User: The target is the thiamine biosynthesis protein ThiS from a Gammaproteobacteria bacterium: MNVILNGKKIFLEKKLSLNDFLIMHNLKENNIVIEINRNIITKSLWHDYELKNNDKIEIITAVGGG

The starting nanobody is: QVQLQESGGGLVQAGGSLRLSCAASERISSFNSMGWFRQAPGREREFLAQIAIRYGVAYYAESVKDRTTISRDNAKNTVYLEMNNLNADDTGIYFCAAIRGGILLLFPENAYWGQGTQVTVSS

Here is the predicted structure of the unmutated complex.
């Protein structure tokens, strides 16, 4: 499936939940905000969100947020 | 320190294929991901593919997905890039990269890099 990750078009070989995607990249332990199609996906929903073809994913690293 | 050594570059005929190898100085299981980029003269470095070493899941730049395969061999401490149906636009220096955490295509500044191998596609 194809996704747009921080503005870059990439092809994922495998269907993934958002949670599995973040675990695979060792990102669940970071202070990050995940926005998909301009909607913030809160951490409690990461397990339930399945990545879909053409999802626009923005990974935002929390900086300065104390 | 971590060393990545690319091999398999050189001159290739248009329409042909390449197979590049990247050998790591430590076990590749110590990295979260490894991948390949390339740079043609006068152009910005371009992401081609990455593979999550533990999970075996590959990501491809959409522009090359149909003719490109990334794979790993844990026993040989090596990651491979195969690309078919080459054309002149594929000429450039191909770099191997490895990252311990995060997403390689998004955080290349946090990666370890090889020195690169030249691939030249002739007509």
């Amino acid at each position: 499936m194809n996704v747009i990750l921080n503005g870059k078009k990439i092809f994922l070989e495998k269907k993934l939940s958002l949670n599995d995607f973040l675990i695979m990249h060792n990102l669940k332990e970071n202070n990050i905000v995940i926005e998909i199609n301009r909607n913030i996906i809160t951490k409690s929903l990461w397990h339930d969100y399945e990545l879909k073809n053409n999802d626009k994913i923005e990974i935002i690293t929390a900086v300065g947020g104390g | 320190q971590v060393q990545l050594q690319e091999s398999g570059g050189g001159l290739v005929q248009a329409g042909g294929s390449l197979r590049l190898s990247c050998a790591a100085s430590e076990r590749i299981s110590s990295f979260n991901s490894m991948g390949w980029f390339r740079q043609a003269p006068g152009r910005e470095r371009e992401f081609l593919a990455q593979i999550a070493i533990r999970y075996g899941v590959a990501y491809y730049a959409e522009s090359v997905k149909d003719r490109t395969t990334i794979s790993r061999d844990n026993a040989k401490n090596t990651v491979y890039l195969e690309m078919n149906n080459l054309n002149a636009d594929d000429t450039g220096i191909y770099f191997c990269a490895a990252i311990r955490g995060g997403i390689l295509l998004l955080f290349p500044e946090n990666a370890y890099w090889g020195q690169g191998t030249q691939v030249t596609v002739s007509s």

How does it sit on the target?

Reply: All structures and binding effects here are computed estimates, untested by experiment. Numbering runs sequentially along each chain, without an antibody scheme.

The binder's Ala58, Tyr60 and Glu62 pair backbone to backbone with the target's Glu13, Phe11 and Lys9, along a strand and the following loop. CDR1 and CDR2 meet a target helix at Met24 and His25. CDR3 reaches His25 too, and lays hydrophobic side chains against the target's Leu5, Ile10, Phe21 and Leu27.

User: Hypothetically, would Tyr55→Phe with Gly56→Asp make binding worse or better?

Reply: Neither, by prediction, so the parent sequence stays. Both sit in CDR2. Phe55 rests on the target's Met24 as tyrosine does, suggesting the hydroxyl is dispensable. Gly56 only grazes the target's Glu13, and Asp56 finds no lasting partner.

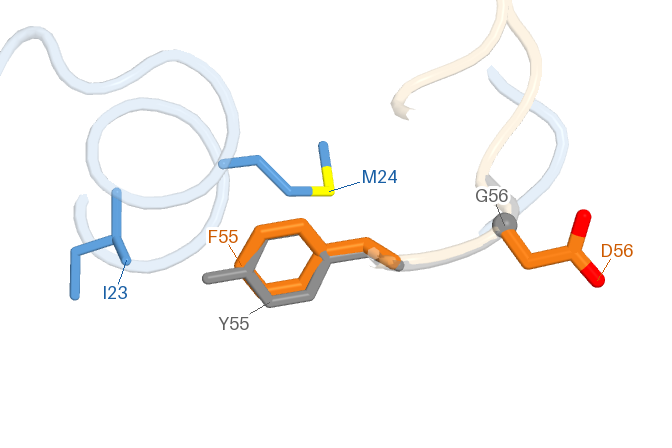
Tyr55→Phe and Gly56→Asp near the target's Ile23 and Met24, with old side chains gray, new ones orange and target residues blue. The close-ups each come from a single predicted structure, whose polar contacts are dashed; the description keeps to bonds found in a majority of the models.

User: Would Ala52→Ile with Ala58→Lys be a step backward?

Reply: No, a predicted step forward, and this mutant becomes the parent sequence. In CDR2, the larger Ile52 reaches the target's His25 as well as Met24, plausibly filling space beside the helix. Lys58 keeps the backbone pairing with the target's acidic Glu13, though without a salt bridge. Either mutation could be responsible.

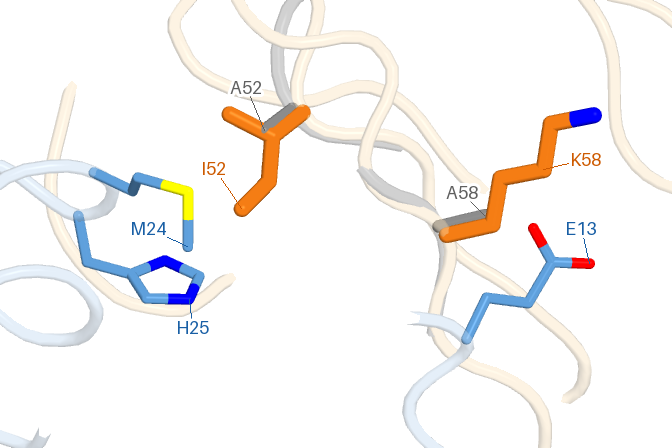
Ala52→Ile and Ala58→Lys with the target's Glu13, Met24 and His25.

User: Can the mutant with Ile103→Leu and Leu105→Gln out-bind the parent sequence?

Reply: No, it is predicted to fall far short, with no reliable binding pose. In the parent's CDR3, Ile103 touches the target's Phe21, His25 and Leu27, while Leu105 covers Leu5, Lys8 and Ile10. Polar glutamine may suit that largely greasy surface poorly, though the altered branching at 103 could also matter.

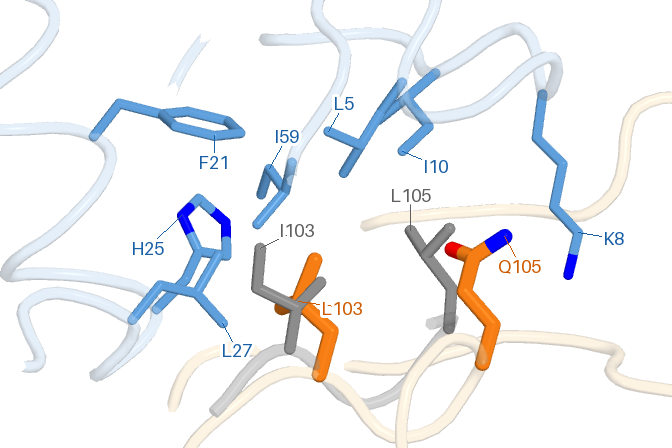
Ile103→Leu and Leu105→Gln with the target's Leu5, Ile10, Phe21 and Leu27.

User: How is binding affected by Asn32→Thr with Lys58→Ala?

Reply: Negatively, in the model. Asn32 in CDR1 hydrogen-bonds to the backbone of the target's Met24, whereas the shorter threonine merely leans on His25. Ala58 still pairs with the target's Glu13 but gives up the positive charge. Either loss may count.

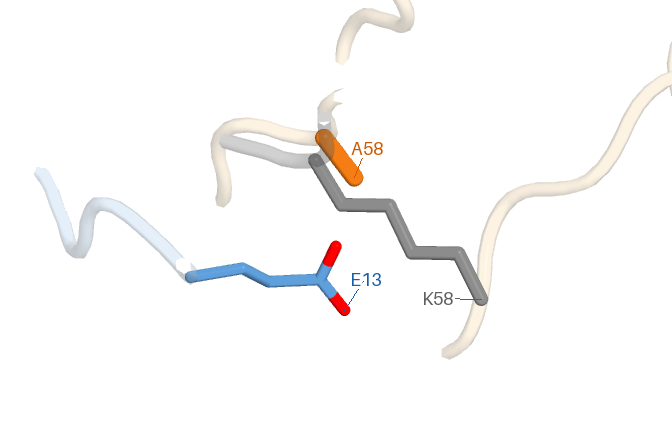
Lys58→Ala beside the target's Glu13.

User: What do Asn32→Phe and Gly102→Asn do to the strength of the complex?

Reply: They are predicted to weaken it greatly, and no trustworthy pose emerges. Phenylalanine cannot make Asn32's side-chain bond to the target's Met24. Gly102 in CDR3 bonds through its backbone to the target's His25, a close approach that a side chain might obstruct.

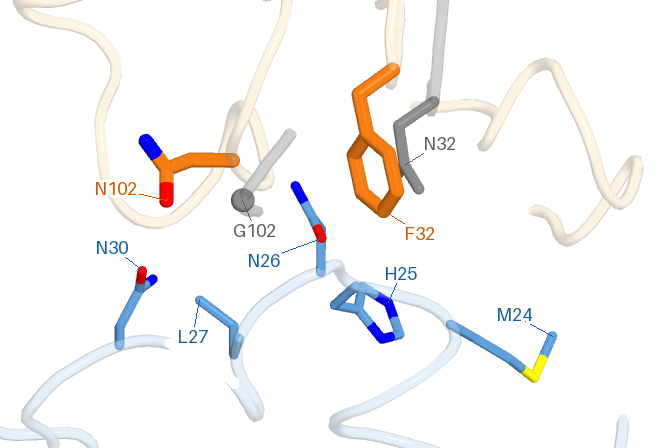
Asn32→Phe and Gly102→Asn with the target's Met24, His25 and Asn26.

User: Would Lys58→Gly with Gly101→Asn make binding worse or better?

Reply: Worse, by prediction. Gly58 keeps the backbone bonds to the target's Glu13 but no longer packs against it, and may loosen the strand. In CDR3, Gly101 only brushes the target's His25. Asn101 gains a hydrogen bond to the target's Asn26, while neighboring Gly102 loses one to His25.

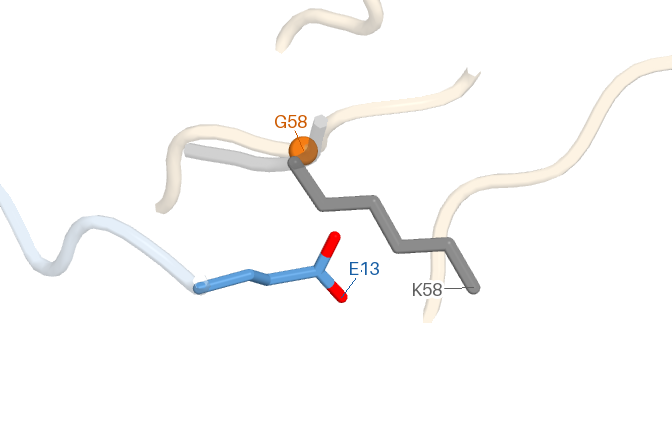
Lys58→Gly beside the target's Glu13.

User: Would Val57→Phe with Leu105→Gln be a step backward?

Reply: Yes, predicted binding worsens sharply. The parent's Val57, in CDR2, touches the target's Met24, but the mutant has no dependable pose to compare. Both mutants carrying Gln105 fare this way, casting suspicion on a polar group beside the target's Leu5 and Ile10 and leaving phenylalanine's effect open.

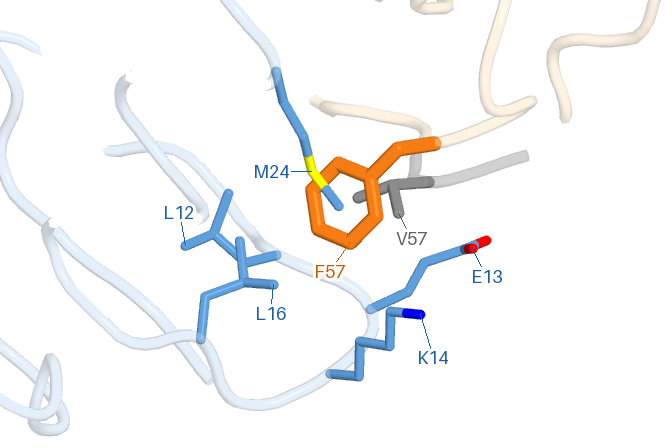
Val57→Phe with the target's Leu12, Lys14, Leu16 and Met24.

User: Can Ser33→Gly with Leu106→Met out-bind the parent sequence?

Reply: No, it falls far short in the model. Met106 in CDR3 keeps leucine's contacts with the target's Leu5 and Asn6 and adds Ile59. In CDR1, Gly33 loses serine's faint touch on the target's His25, and Gly102 also drops a bond to that histidine. These small shifts don't explain so large a decline.

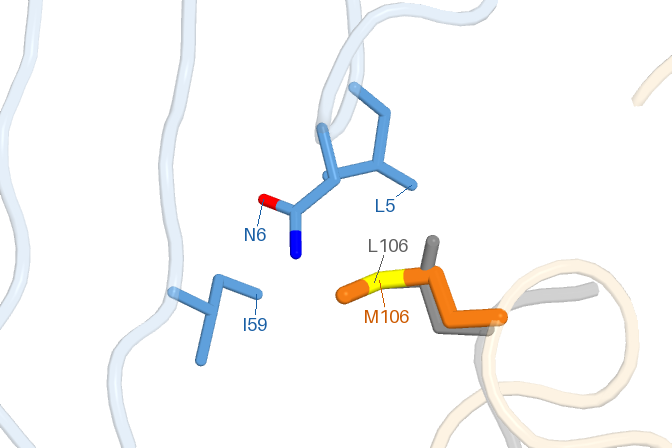
Leu106→Met with the target's Leu5, Asn6 and Ile59.

User: How is binding affected by Ser33→Val with Tyr59→Asp?

Reply: Very negatively, by prediction, with no convincing pose. The parent's Tyr59, in CDR2, lies against the target's Ile10, Leu12 and Phe21 and hydrogen-bonds to His25. Burying a carboxylate among those hydrophobic groups is probably costly. Valine also adds bulk where Ser33 skims the target's His25.

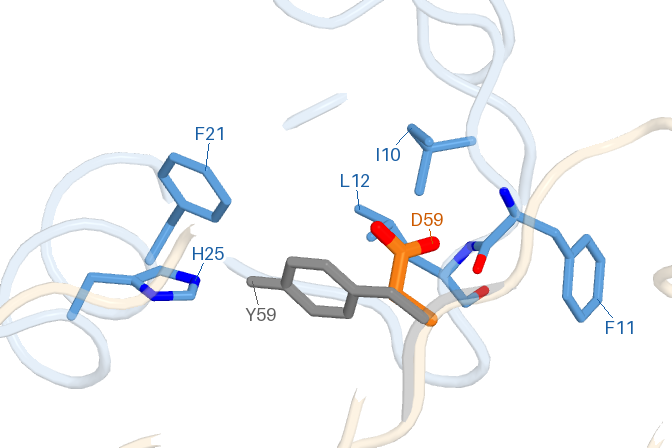
Tyr59→Asp, laid onto the parent's pose, with the target's Ile10, Leu12, Phe21 and His25.

User: What do Ile52→Val and Val57→Phe do to the strength of the complex?

Reply: They strengthen it in the model, giving a new parent sequence. Val52 retains isoleucine's contacts with the target's Met24 and His25. Where Val57 reaches only the target's Met24, Phe57 also spreads over Leu12, Glu13, Lys14 and Leu16. The ring plausibly fills the space between loop and helix, though its contribution isn't isolated. This also strengthens the earlier suspicion of Gln105.

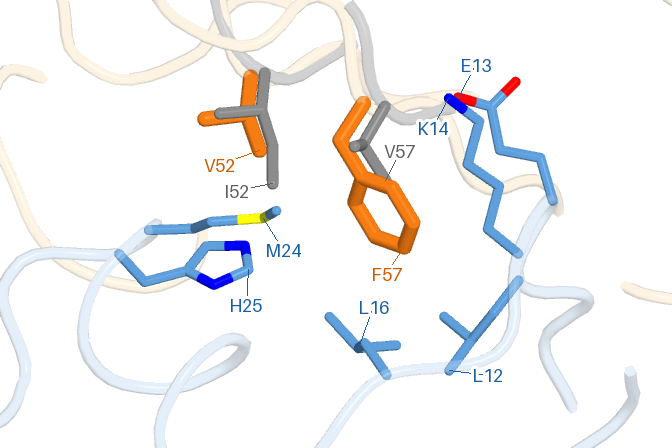
Ile52→Val and Val57→Phe with the target's Leu12, Lys14, Leu16, Met24 and His25.

User: Would Tyr55→Asn with Gly102→Thr make binding worse or better?

Reply: Worse, by prediction. Asn55 hardly reaches the target's Met24, which either aromatic ring covers. Thr102 touches the target's Leu27 but loses glycine's backbone bond to His25. Both replacements of Gly102 accompany declines, consistent with a need for glycine's small size or flexibility.

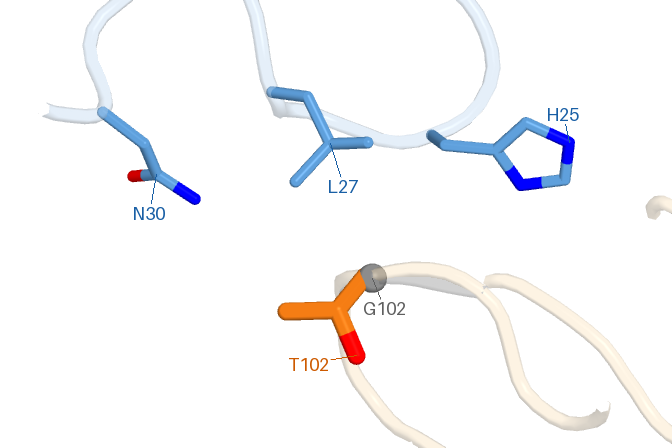
Gly102→Thr with the target's His25, Leu27 and Asn30.

User: Would Ser33→Tyr with Tyr59→Arg be a step backward?

Reply: Yes, a large one in the model, leaving no reliable pose. Arginine brings a charge to where Tyr59 meets the target's Ile10 and Leu12, so a positive charge may suit that spot no better than a negative one. Tyrosine at 33 could also crowd the target's His25.

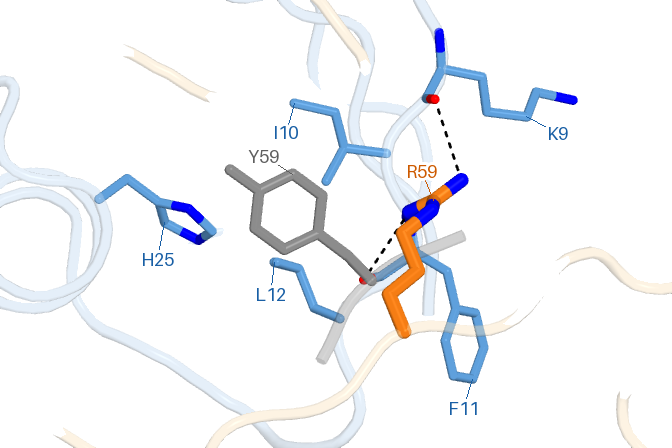
Tyr59→Arg with the target's Ile10, Leu12 and His25.

User: Can Tyr59→His with Leu106→Ile out-bind the parent sequence?

Reply: No, it is expected to fall far short, and its pose is uncertain. Histidine keeps a ring at 59, but a more polar one beside the target's Ile10 and Leu12. Isoleucine reshapes the side chain that meets the target's Leu5, Asn6 and Ile59. Either could disturb the fit.

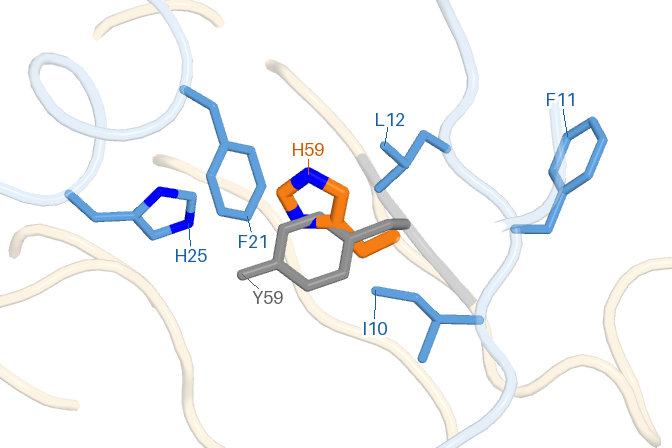
Tyr59→His, laid onto the parent's pose, with the target's Ile10, Leu12 and His25.

User: How is binding affected by Val52→Thr with Phe57→His?

Reply: Very negatively, according to the prediction. Thr52 loses the target's Met24 and scarcely meets His25. His57 keeps the target's Lys14, Leu16 and Met24 but lets go of Leu12 and Glu13. Both mutations roughly preserve shape while adding polarity, suggesting that this patch favors hydrophobic groups.

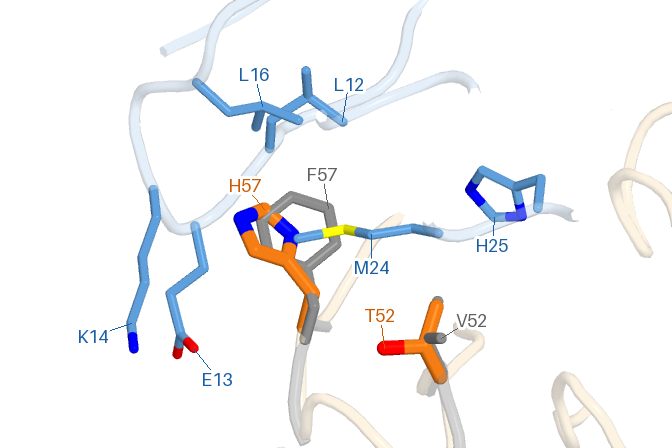
Val52→Thr and Phe57→His with the target's Leu12, Leu16, Met24 and His25.

User: What do Tyr59→Asp and Phe107→Val do to the strength of the complex?

Reply: They weaken it greatly in the model. Asp59 still touches the target's Ile10 and hydrogen-bonds to His25, but loses Leu12, so that bond apparently cannot rescue this mutant. In CDR3, Phe107 rests on the target's Thr61, while the smaller valine makes no stable contact.

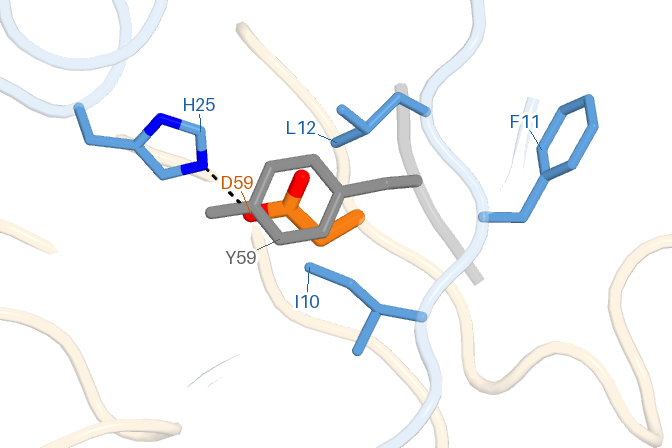
Tyr59→Asp with the target's Ile10, Phe11, Leu12 and His25.

User: Would Tyr59→Asp with Gly101→Ala make binding worse or better?

Reply: Much worse, by prediction. Asp59 holds the target's His25 but leaves both Ile10 and Leu12, and Lys58 loses its backbone pairing with the target's Glu13. Ala101 gives up glycine's light touch on the target's His25 and Asn26. Aspartate at 59 fares badly with every accompanying mutation, making it the likely cause.

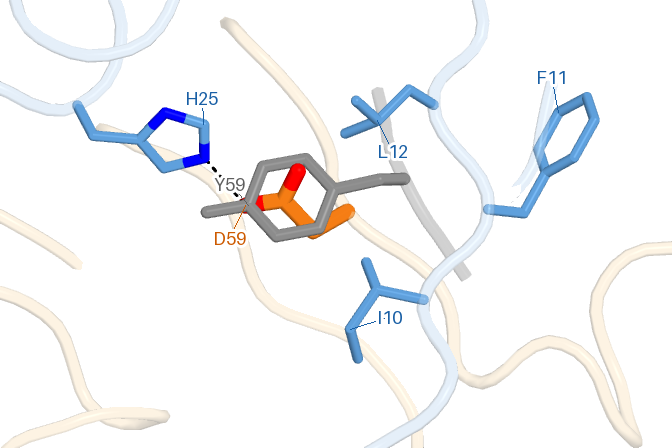
Tyr59→Asp beside the target's Ile10, Leu12 and His25.

User: Would Phe57→Val with Lys58→Ala be a step backward?

Reply: Yes, predicted binding worsens. Val57 retains the target's Lys14 and Met24 but loses Leu12, Glu13 and Leu16. Ala58 preserves backbone pairing with Glu13. This fits the idea that the ring's broad coverage helps, though removing the lysine may contribute.

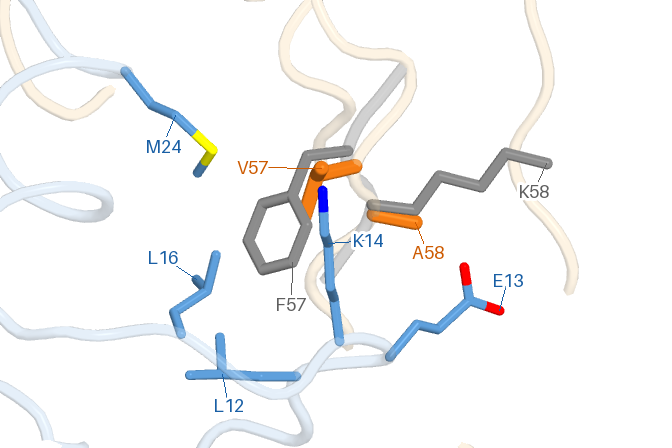
Phe57→Val and Lys58→Ala with the target's Leu12, Glu13, Leu16 and Met24.

User: Can Tyr59→Thr with Leu105→Val out-bind the parent sequence?

Reply: Yes, in the model it can, and it becomes the parent sequence. Thr59 keeps the target's Ile10 and Leu12 but releases His25, which now hydrogen-bonds to Gln50 in the binder's CDR2 and touches Phe57. Threonine is uncharged, offers a methyl group and favors strands, which may distinguish it from aspartate, arginine and histidine. Val105 stays hydrophobic, keeping the target's Lys8 while losing Ile10. Neither mutation can take sole credit.

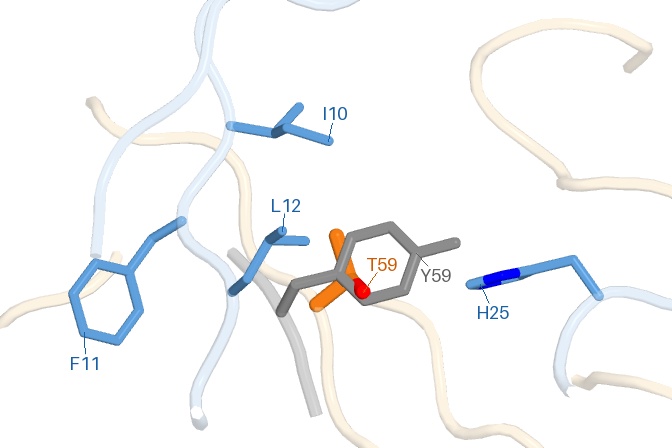
Tyr59→Thr with the target's Ile10, Phe11, Leu12 and His25.

User: How is binding affected by Asn32→Ser with Lys58→Arg?

Reply: Negatively, by prediction, so the parent sequence stays. Arg58 adds a salt bridge to the target's Glu13, but Ser32 loses both asparagine's bond to the target's Met24 backbone and its contact with His25. That loss may outweigh the bridge, since every replacement of Asn32 accompanies a decline.

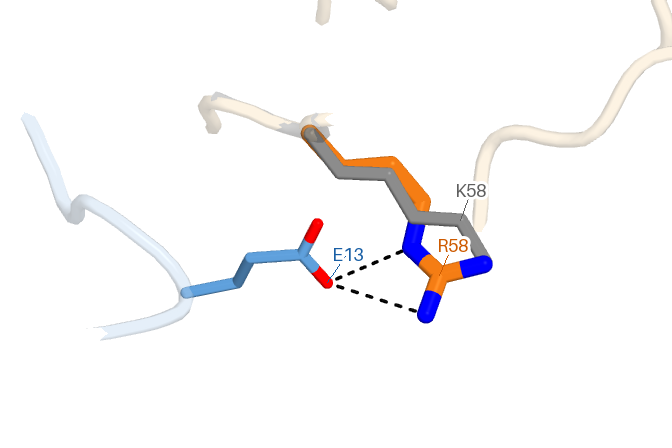
Lys58→Arg beside the target's Glu13.

User: Which design is best overall?

Reply: The one carrying Ala52→Val, Val57→Phe, Ala58→Lys, Tyr59→Thr and Leu105→Val. It is predicted to bind far better than the start, with a confidently modeled interface: QVQLQESGGGLVQAGGSLRLSCAASERISSFNSMGWFRQAPGREREFLAQIVIRYGFKTYAESVKDRTTISRDNAKNTVYLEMNNLNADDTGIYFCAAIRGGILVLFPENAYWGQGTQVTVSS

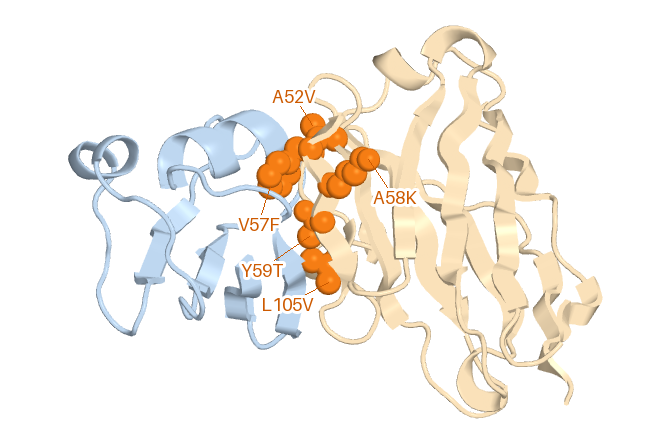
The final complex, with the target pale blue, the binder pale orange and side chains that differ from the start as orange spheres.

User: What does this target want from a binder?

Reply: The predictions favor backbone pairing from binder positions 58, 60 and 62 to the target's Glu13, Phe11 and Lys9, with lysine at 58. Around the target's helix, they favor a compact hydrophobic residue at 52, an aromatic at 55 and phenylalanine at 57, with Asn32, Gln50 and Gly102 supplying hydrogen bonds to Met24 and His25. Position 59 does best with threonine against the target's Ile10 and Leu12, and CDR3 with hydrophobic residues at 103 and 105 through 107.

They disfavor charge or histidine at 59, glutamine at 105, added polarity at 52 and 57, and replacing Asn32, Ser33 or Gly102. Because the mutations come in pairs, each preference is an inference, and an extra hydrogen bond or salt bridge does not guarantee better predicted binding.